Mutating a minibinder against an OsmC family protein

The target is an OsmC family protein from unclassified Acidithiobacillales.

Target sequence: MSRRVFRLRLEARYQEPENLIAELEAQSEEEGQWREFVLGPAVPGFLIFVYAIANCQHQNLRLGATECGLALDMADGLVEVVTDAAWRMESLHVRFEAQLRSGRATREDVDHVIARMRGCPVSVNLADIPDVEISVRLI

Starting binder sequence: NKKKEKRKKQLEEELKQLKKMAKAVKKQEREYIAEGLADSEQVKQLRLAYKAFLSAIQVVEEELAQQ

Folding the sequences together gives this model.
Amino acid sequence: MSRRVFRLRLEARYQEPENLIAELEAQSEEEGQWREFVLGPAVPGFLIFVYAIANCQHQNLRLGATECGLALDMADGLVEVVTDAAWRMESLHVRFEAQLRSGRATREDVDHVIARMRGCPVSVNLADIPDVEISVRLI
Amino acid sequence: NKKKEKRKKQLEEELKQLKKMAKAVKKQEREYIAEGLADSEQVKQLRLAYKAFLSAIQVVEEELAQQ
């Protein structure tokens, strides 16, 4: 197999005050099935890297939303990485959907959260990836 | 003030967990290097993972500074 696809899902629930994390769970895809992801010595290094990206993006989402005064109920994130046969990344797609406890996010709020997520130092160090997508929906 | 203290304690605990993850990544990197795989893509990936955890740590540290 010359091309590899890795998918990791991050699910979060929040609590008062200021969107503190109440629950955080990760799942990775294996042979078409989602399985709980637990960091440990048997985890392949690349999957650890994918989790690290997901975690960093999630923290930036959480901080960005908090700065906008948004109260989050839960978030669901999907990170997909595609590599070639030499393990070089061809694409990085980060997609989060976060549900508000009440109200609606403005365009300015969404732009702020996206800017936080895109400002992650990991994004800067991955400038050679030809296909990068980072998006969030605040619903 | 109770809200402030709860926030600080939770963020400090989260920071502790992130630092533990960063340490685990460095441990795995050292194990690969000890196996003679210093130039591998796996070590390169672990180094990037370390940077990602440091970035998450920076976010939480920024949050703590805003109290």

All structures and binding outcomes here are computed predictions, not measurements.

1. With Val60Ser in place, predicted binding falls relative to the starting design. Val60, on the binder's second helix, only grazes the target's Gln59 and Arg62, yet with serine there the binder cannot be placed reliably. Such light contacts explain little, though a small polar side chain may remove useful nonpolar cover. The starting design remains the current lead.

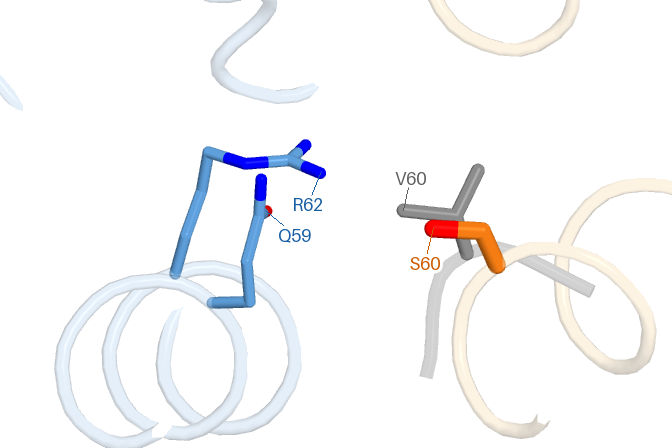
Val60Ser overlaid on the earlier pose near target Gln59 and Arg62, with the old side chain gray, the new one orange and target residues blue. Each close-up shows one of several predicted models, with close polar atoms joined by dashes; the text counts only contacts that most of the models share.

2. The variant with Val25Asn and Val59Gln is predicted to lose a great deal of affinity. Val25, on the first helix, brushes target Ile48, while Val59, on the second, rests against target Gln59 and Leu63. The variant has no trustworthy docked arrangement. Burying amides in place of hydrocarbon may be costly, but either mutation could be responsible, and neither is kept.

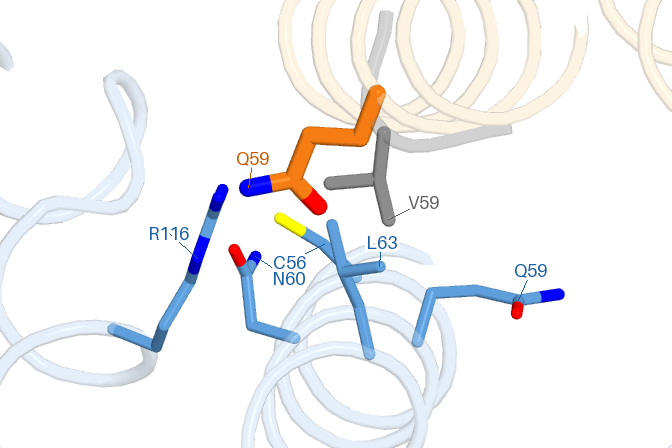
Val59Gln overlaid on the earlier pose, with target Cys56, Gln59, Asn60, Leu63 and Arg116.

3. The model estimates that Ser55Ile sharply diminishes binding. Ser55, on the second helix, lies against target Pro121, and with isoleucine the binder's position becomes uncertain. My inference is that there is too little room beside the rigid proline ring for a larger side chain. Serine stays.

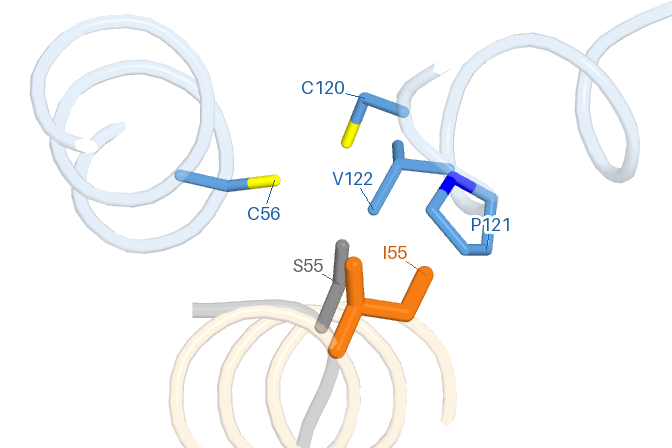
Ser55Ile overlaid on the earlier pose, with target Cys56, Cys120, Pro121 and Val122.

4. Once Phe53Val is made, the binder is expected to grip the target far more loosely than the current lead does. The Phe53 ring reaches from the second helix to target Tyr51 and Ala52. The variant yields no dependable complex, but valine is probably too short to cover that surface, and it is also less at home in a helix. Phenylalanine is retained.

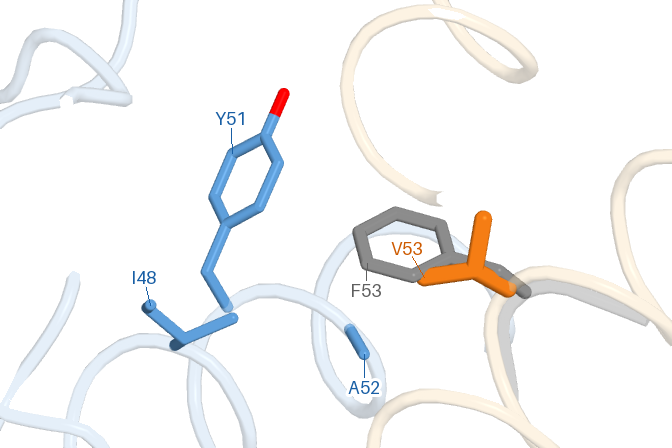
Phe53Val beside target Ile48, Tyr51 and Ala52.

5. For Arg7Met, computed binding to the target is lower. Arg7, early in the first helix, lies along target Glu18 and Leu20 and forms a salt bridge with that glutamate. Methionine still touches both residues but has no charge to offer, which points to the missing salt bridge as the cost. The lead keeps arginine.

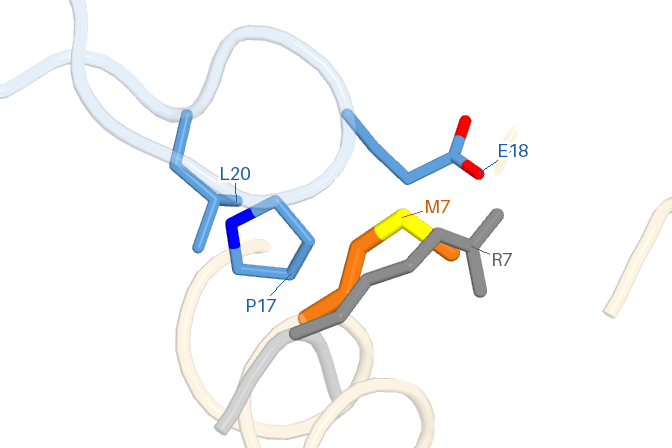
Arg7Met with target Pro17, Glu18 and Leu20.

6. Leu18Ile in the binder is expected to raise affinity for the target greatly. At this first-helix position, both isomers make only glancing contact with target Asn55 and Gln59. Elsewhere, binder Val59 gains a contact with target Asn60. Moving the side-chain branch might adjust how the helices sit, but the contacts do not account for so large an effect. This variant becomes the current lead.

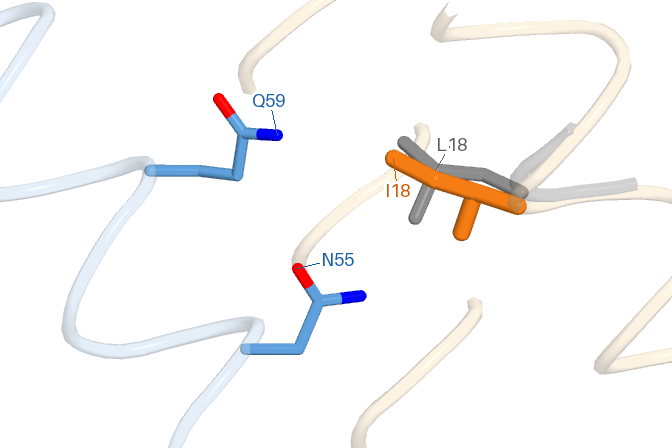
Leu18Ile near target Asn55 and Gln59.

7. With Glu62Ile in place, modelled binding falls. Glu62, late in the second helix, touches target Leu63 and pairs with target Arg116, although it also sits near the like charge of target Glu67. Isoleucine makes no lasting contact. New contacts appear elsewhere, but binder Gln45, Ala49 and Ala56 lose interactions with target Phe46, Ile48 and Cys56, respectively. The salt bridge seems worth more than relief from the repulsion, and glutamate stays.

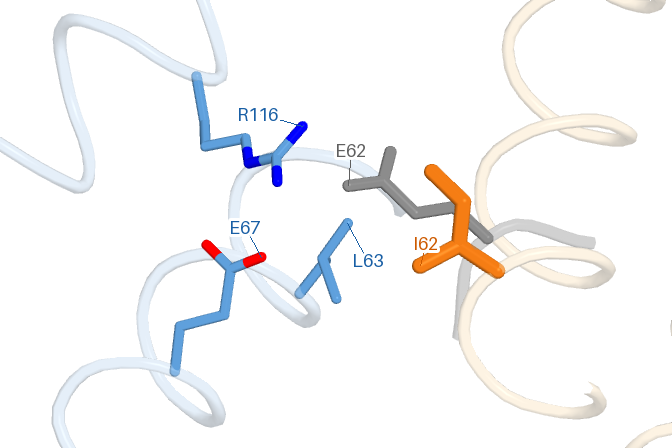
Glu62Ile with target Leu63, Glu67 and Arg116.

8. The variant with Glu31Ala and Ala52Leu gains predicted affinity. Position 31, on the first helix, has no persistent target contact with either residue. On the second helix, the binder's Ala52 meets the target's own Ala52, and leucine extends that contact to target Phe49, Ile53, Cys56 and Pro121. Filling this nonpolar pocket is a plausible explanation, though the paired change cannot establish which mutation helps. Both pass into the new lead.

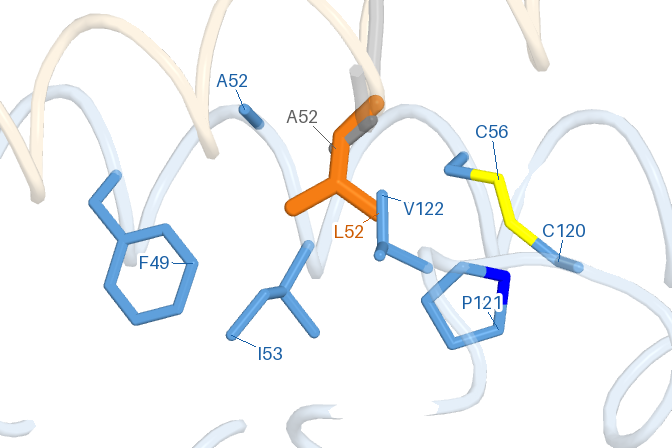
Ala52Leu among target Phe49, Ala52, Ile53, Cys56, Cys120, Pro121 and Val122.

9. The model estimates that Leu52Trp severely weakens binding. Tryptophan keeps leucine's partners in the pocket and also reaches target Cys120 and Leu126. Touching more of the target need not mean fitting it better: the rigid double ring may exceed what the pocket accepts without strain. Leucine remains in the lead.

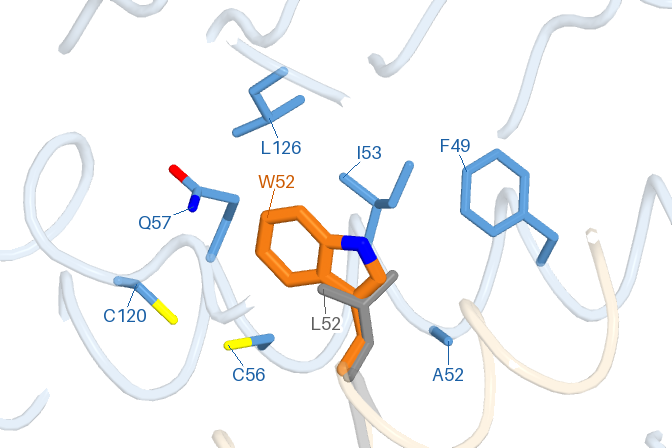
Leu52Trp among target Phe49, Ala52, Ile53, Cys56, Cys120 and Leu126.

10. Once Gln28Tyr is made, the binder is predicted to hold the target more tightly than the current lead does. Gln28, on the first helix, hydrogen bonds to the target backbone at Pro41 and Val43. Tyrosine instead lies against target Leu39, Gly40, Pro41 and Ile48, a largely nonpolar patch that probably suits a broad ring. Binder Gln42 also gains a hydrogen bond to the backbone of target Gly45, while binder Arg7, Leu52 and Phe53 shed some contact. Tyr28 is carried forward.

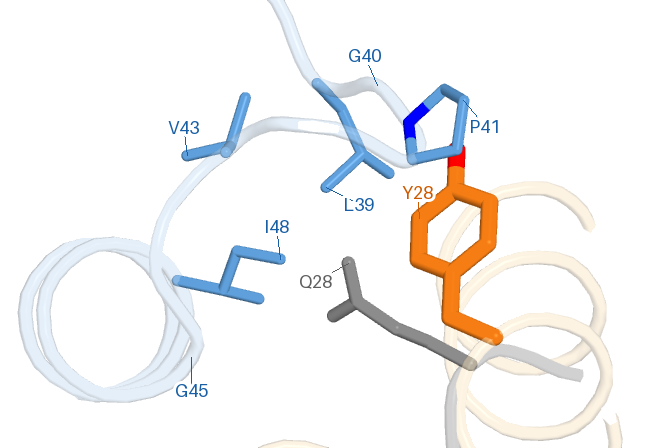
Gln28Tyr with target Leu39, Gly40, Pro41, Val43, Gly45 and Ile48.

11. For Ala24Lys together with Glu41Gly, computed binding is about steady. On the first helix, lysine turns alanine's faint touch on target Leu39 into a fuller contact. On the second, glycine gives up the contact that Glu41 makes with target Trp87. These effects may cancel, or both may be small. The current lead is unchanged.

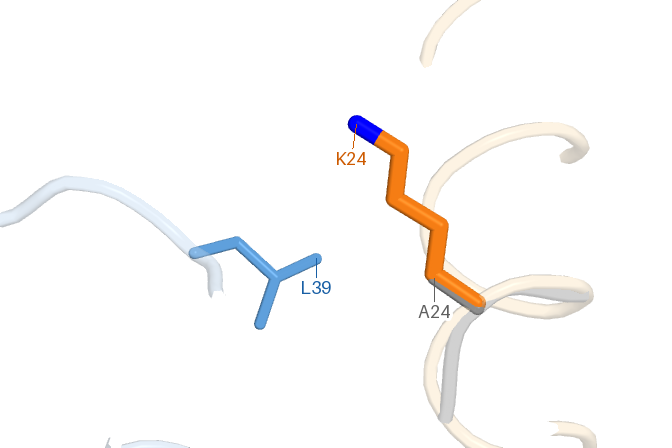
Ala24Lys beside target Leu39.

12. Tyr28Met in the binder is expected to lower affinity. Methionine still reaches target Ile48 but leaves Leu39, Gly40 and Pro41, and binder Gln42 and Gln45 lose their interactions with target Gly45. Hydrophobic character alone seems insufficient here, as a slender, flexible chain cannot cover the loop the way a flat ring does. Tyrosine stays.

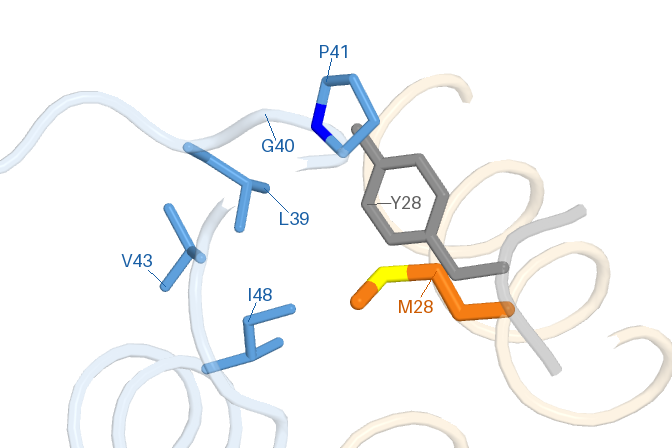
Tyr28Met with target Leu39, Gly40, Pro41, Val43 and Ile48.

13. With Leu52Phe in place, predicted binding stays roughly level. In the current lead, Leu52 sits among target Phe49, Ala52, Ile53 and Val122. Phenylalanine keeps these and adds Cys56, Cys120, Pro121, Asn125 and Leu126. The pocket apparently accepts a single ring more readily than tryptophan's fused pair, although the cost of fitting it may offset the added contact. Leucine is retained.

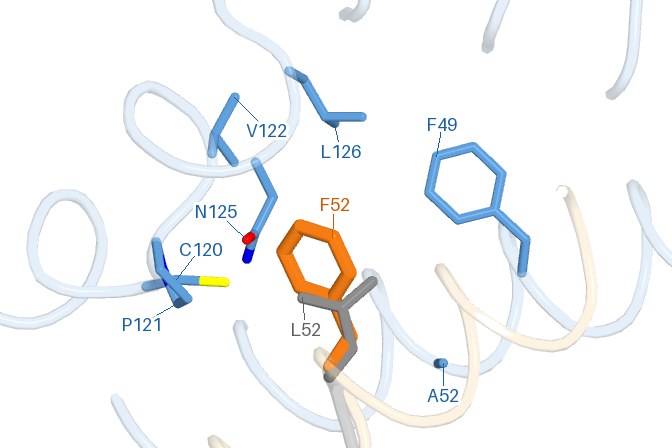
Leu52Phe among target Phe49, Ala52, Cys120, Pro121, Val122, Asn125 and Leu126.

14. The Ser55Gln variant loses affinity in the model. Glutamine touches target Pro121 just as serine does and finds no new partner. Since both polar glutamine and nonpolar isoleucine do worse here, size looks a likelier problem than polarity. The lead keeps Ser55.

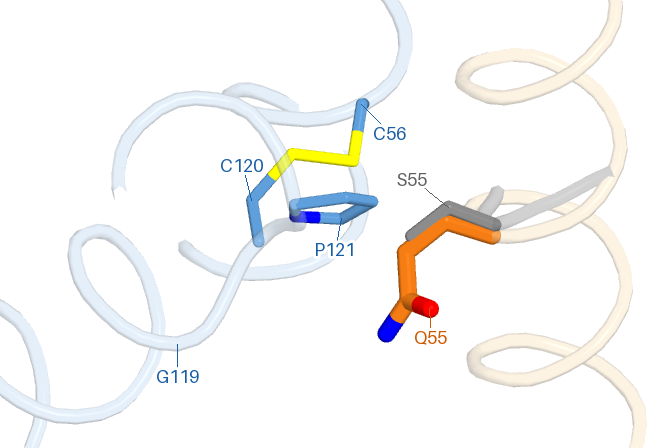
Ser55Gln with target Cys56, Gly119, Cys120 and Pro121.

15. The model estimates that Leu11Tyr and Glu63Leu together leave binding essentially unchanged. On the first helix, tyrosine rests on target Leu20 as leucine does. On the second, replacing Glu63 trades a salt bridge with target Arg62 for nonpolar contact with Arg62 and Thr66, while preserving contact with target Leu63. Binder Glu14 also switches its hydrogen bond from target Gln59 to the backbone of target Ile21. Gains may balance losses, and neither mutation is adopted.

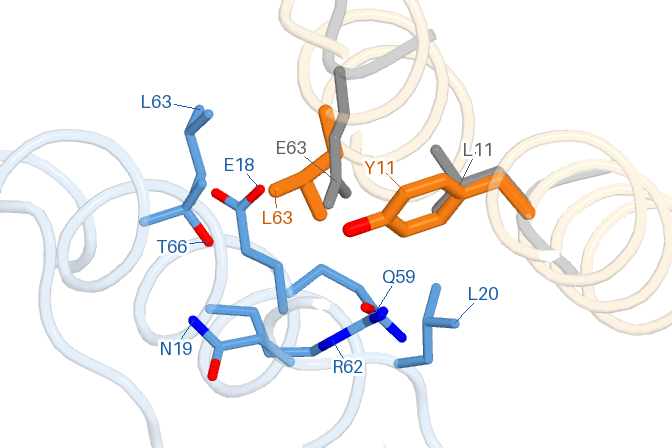
Glu63Leu and Leu11Tyr with target Leu20, Gln59, Arg62, Leu63 and Thr66.

16. Once Lys3Ile and Glu63Arg are made, the binder's predicted grip is much looser than the current lead's. Near the binder's amino terminus, Ile3 settles against target Pro17, which lysine only skims. Arg63 gains a salt bridge and a backbone hydrogen bond with target Glu18, but puts a positive charge beside target Arg62, formerly glutamate's partner. That repulsion could explain the loss, although a role for Ile3 cannot be excluded. Both mutations are dropped.

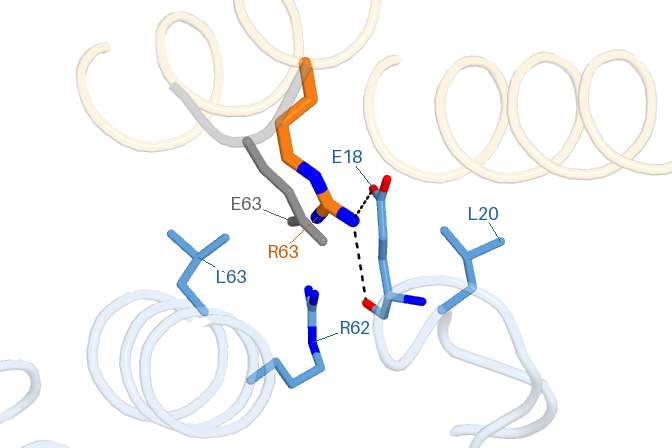
Glu63Arg with target Glu18, Leu20, Arg62 and Leu63.

17. Ile18Leu in the binder is expected to leave affinity about intact. Ile18 now bears on target Gln59, whereas the restored leucine only brushes Gln59 and Asn55, and contacts elsewhere are both gained and lost. This reverses the mutation of variant 6 without undoing its large gain. The mutations adopted since may make isoleucine dispensable, but the contacts do not settle the matter. The lead retains Ile18.

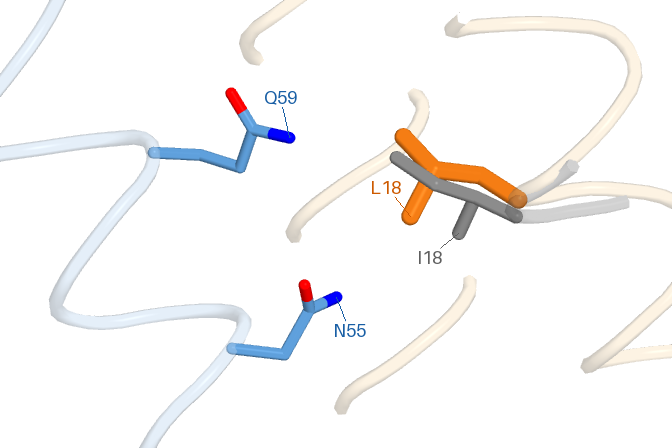
Ile18Leu near target Asn55 and Gln59.

18. For Glu14Phe, modelled binding is far lower. Glu14, on the first helix, lies against target Gln59 and hydrogen bonds to it. With phenylalanine, no reliable binding arrangement emerges. The ring cannot supply that bond and may be too bulky for this polar spot, so the likely cost is both chemical and steric. Glutamate stays.

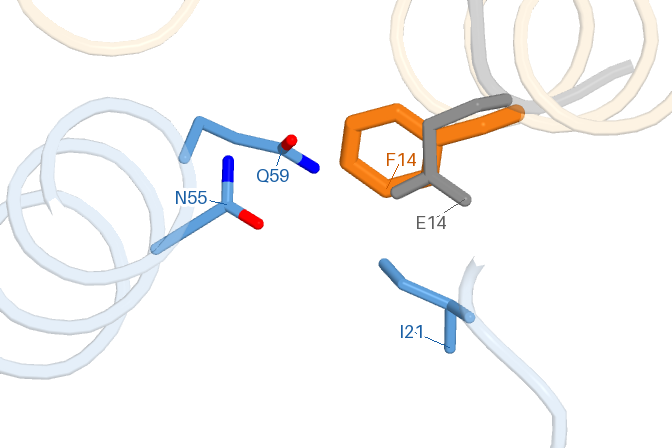
Glu14Phe overlaid on the earlier pose, with target Ile21, Asn55 and Gln59.

The best design overall is variant 10, which carries Leu18Ile, Gln28Tyr, Glu31Ala and Ala52Leu. Its interface is modelled with confidence, and it is predicted to bind far better than the starting design.

Final binder sequence: NKKKEKRKKQLEEELKQIKKMAKAVKKYERAYIAEGLADSEQVKQLRLAYKLFLSAIQVVEEELAQQ

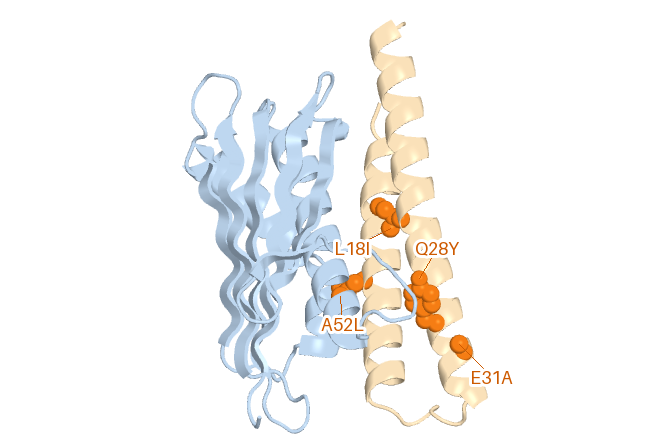
The final complex, with the target pale blue, the binder pale orange and side chains that differ from the start as orange spheres.

For this target, the predictions favor a well-fitted nonpolar core flanked by matched polar contacts. Binder position 52 suits leucine or phenylalanine in the pocket around target Phe49, Ala52, Ile53 and Val122. Aromatic rings are favored at binder position 53, against target Tyr51, and at position 28, across the target loop from Leu39 to Pro41. Binder position 55 does best small. Valine is preferred to serine at 60 and is the cautious choice at 25 and 59, which are changed only together. Isoleucine at 18 helps greatly in the starting background, but leucine serves about as well in the final one.

Around that core, the predictions favor binder Arg7 opposite target Glu18, binder Glu14 bonded to target Gln59, and binder Glu62 paired with target Arg116. They argue against making those binder residues hydrophobic, shrinking Phe53 or Tyr28, enlarging Ser55, or putting tryptophan at 52. Binder position 63 appears to accept glutamate or leucine, while a positive charge there, beside target Arg62, is probably best avoided, though both readings rest on paired mutations.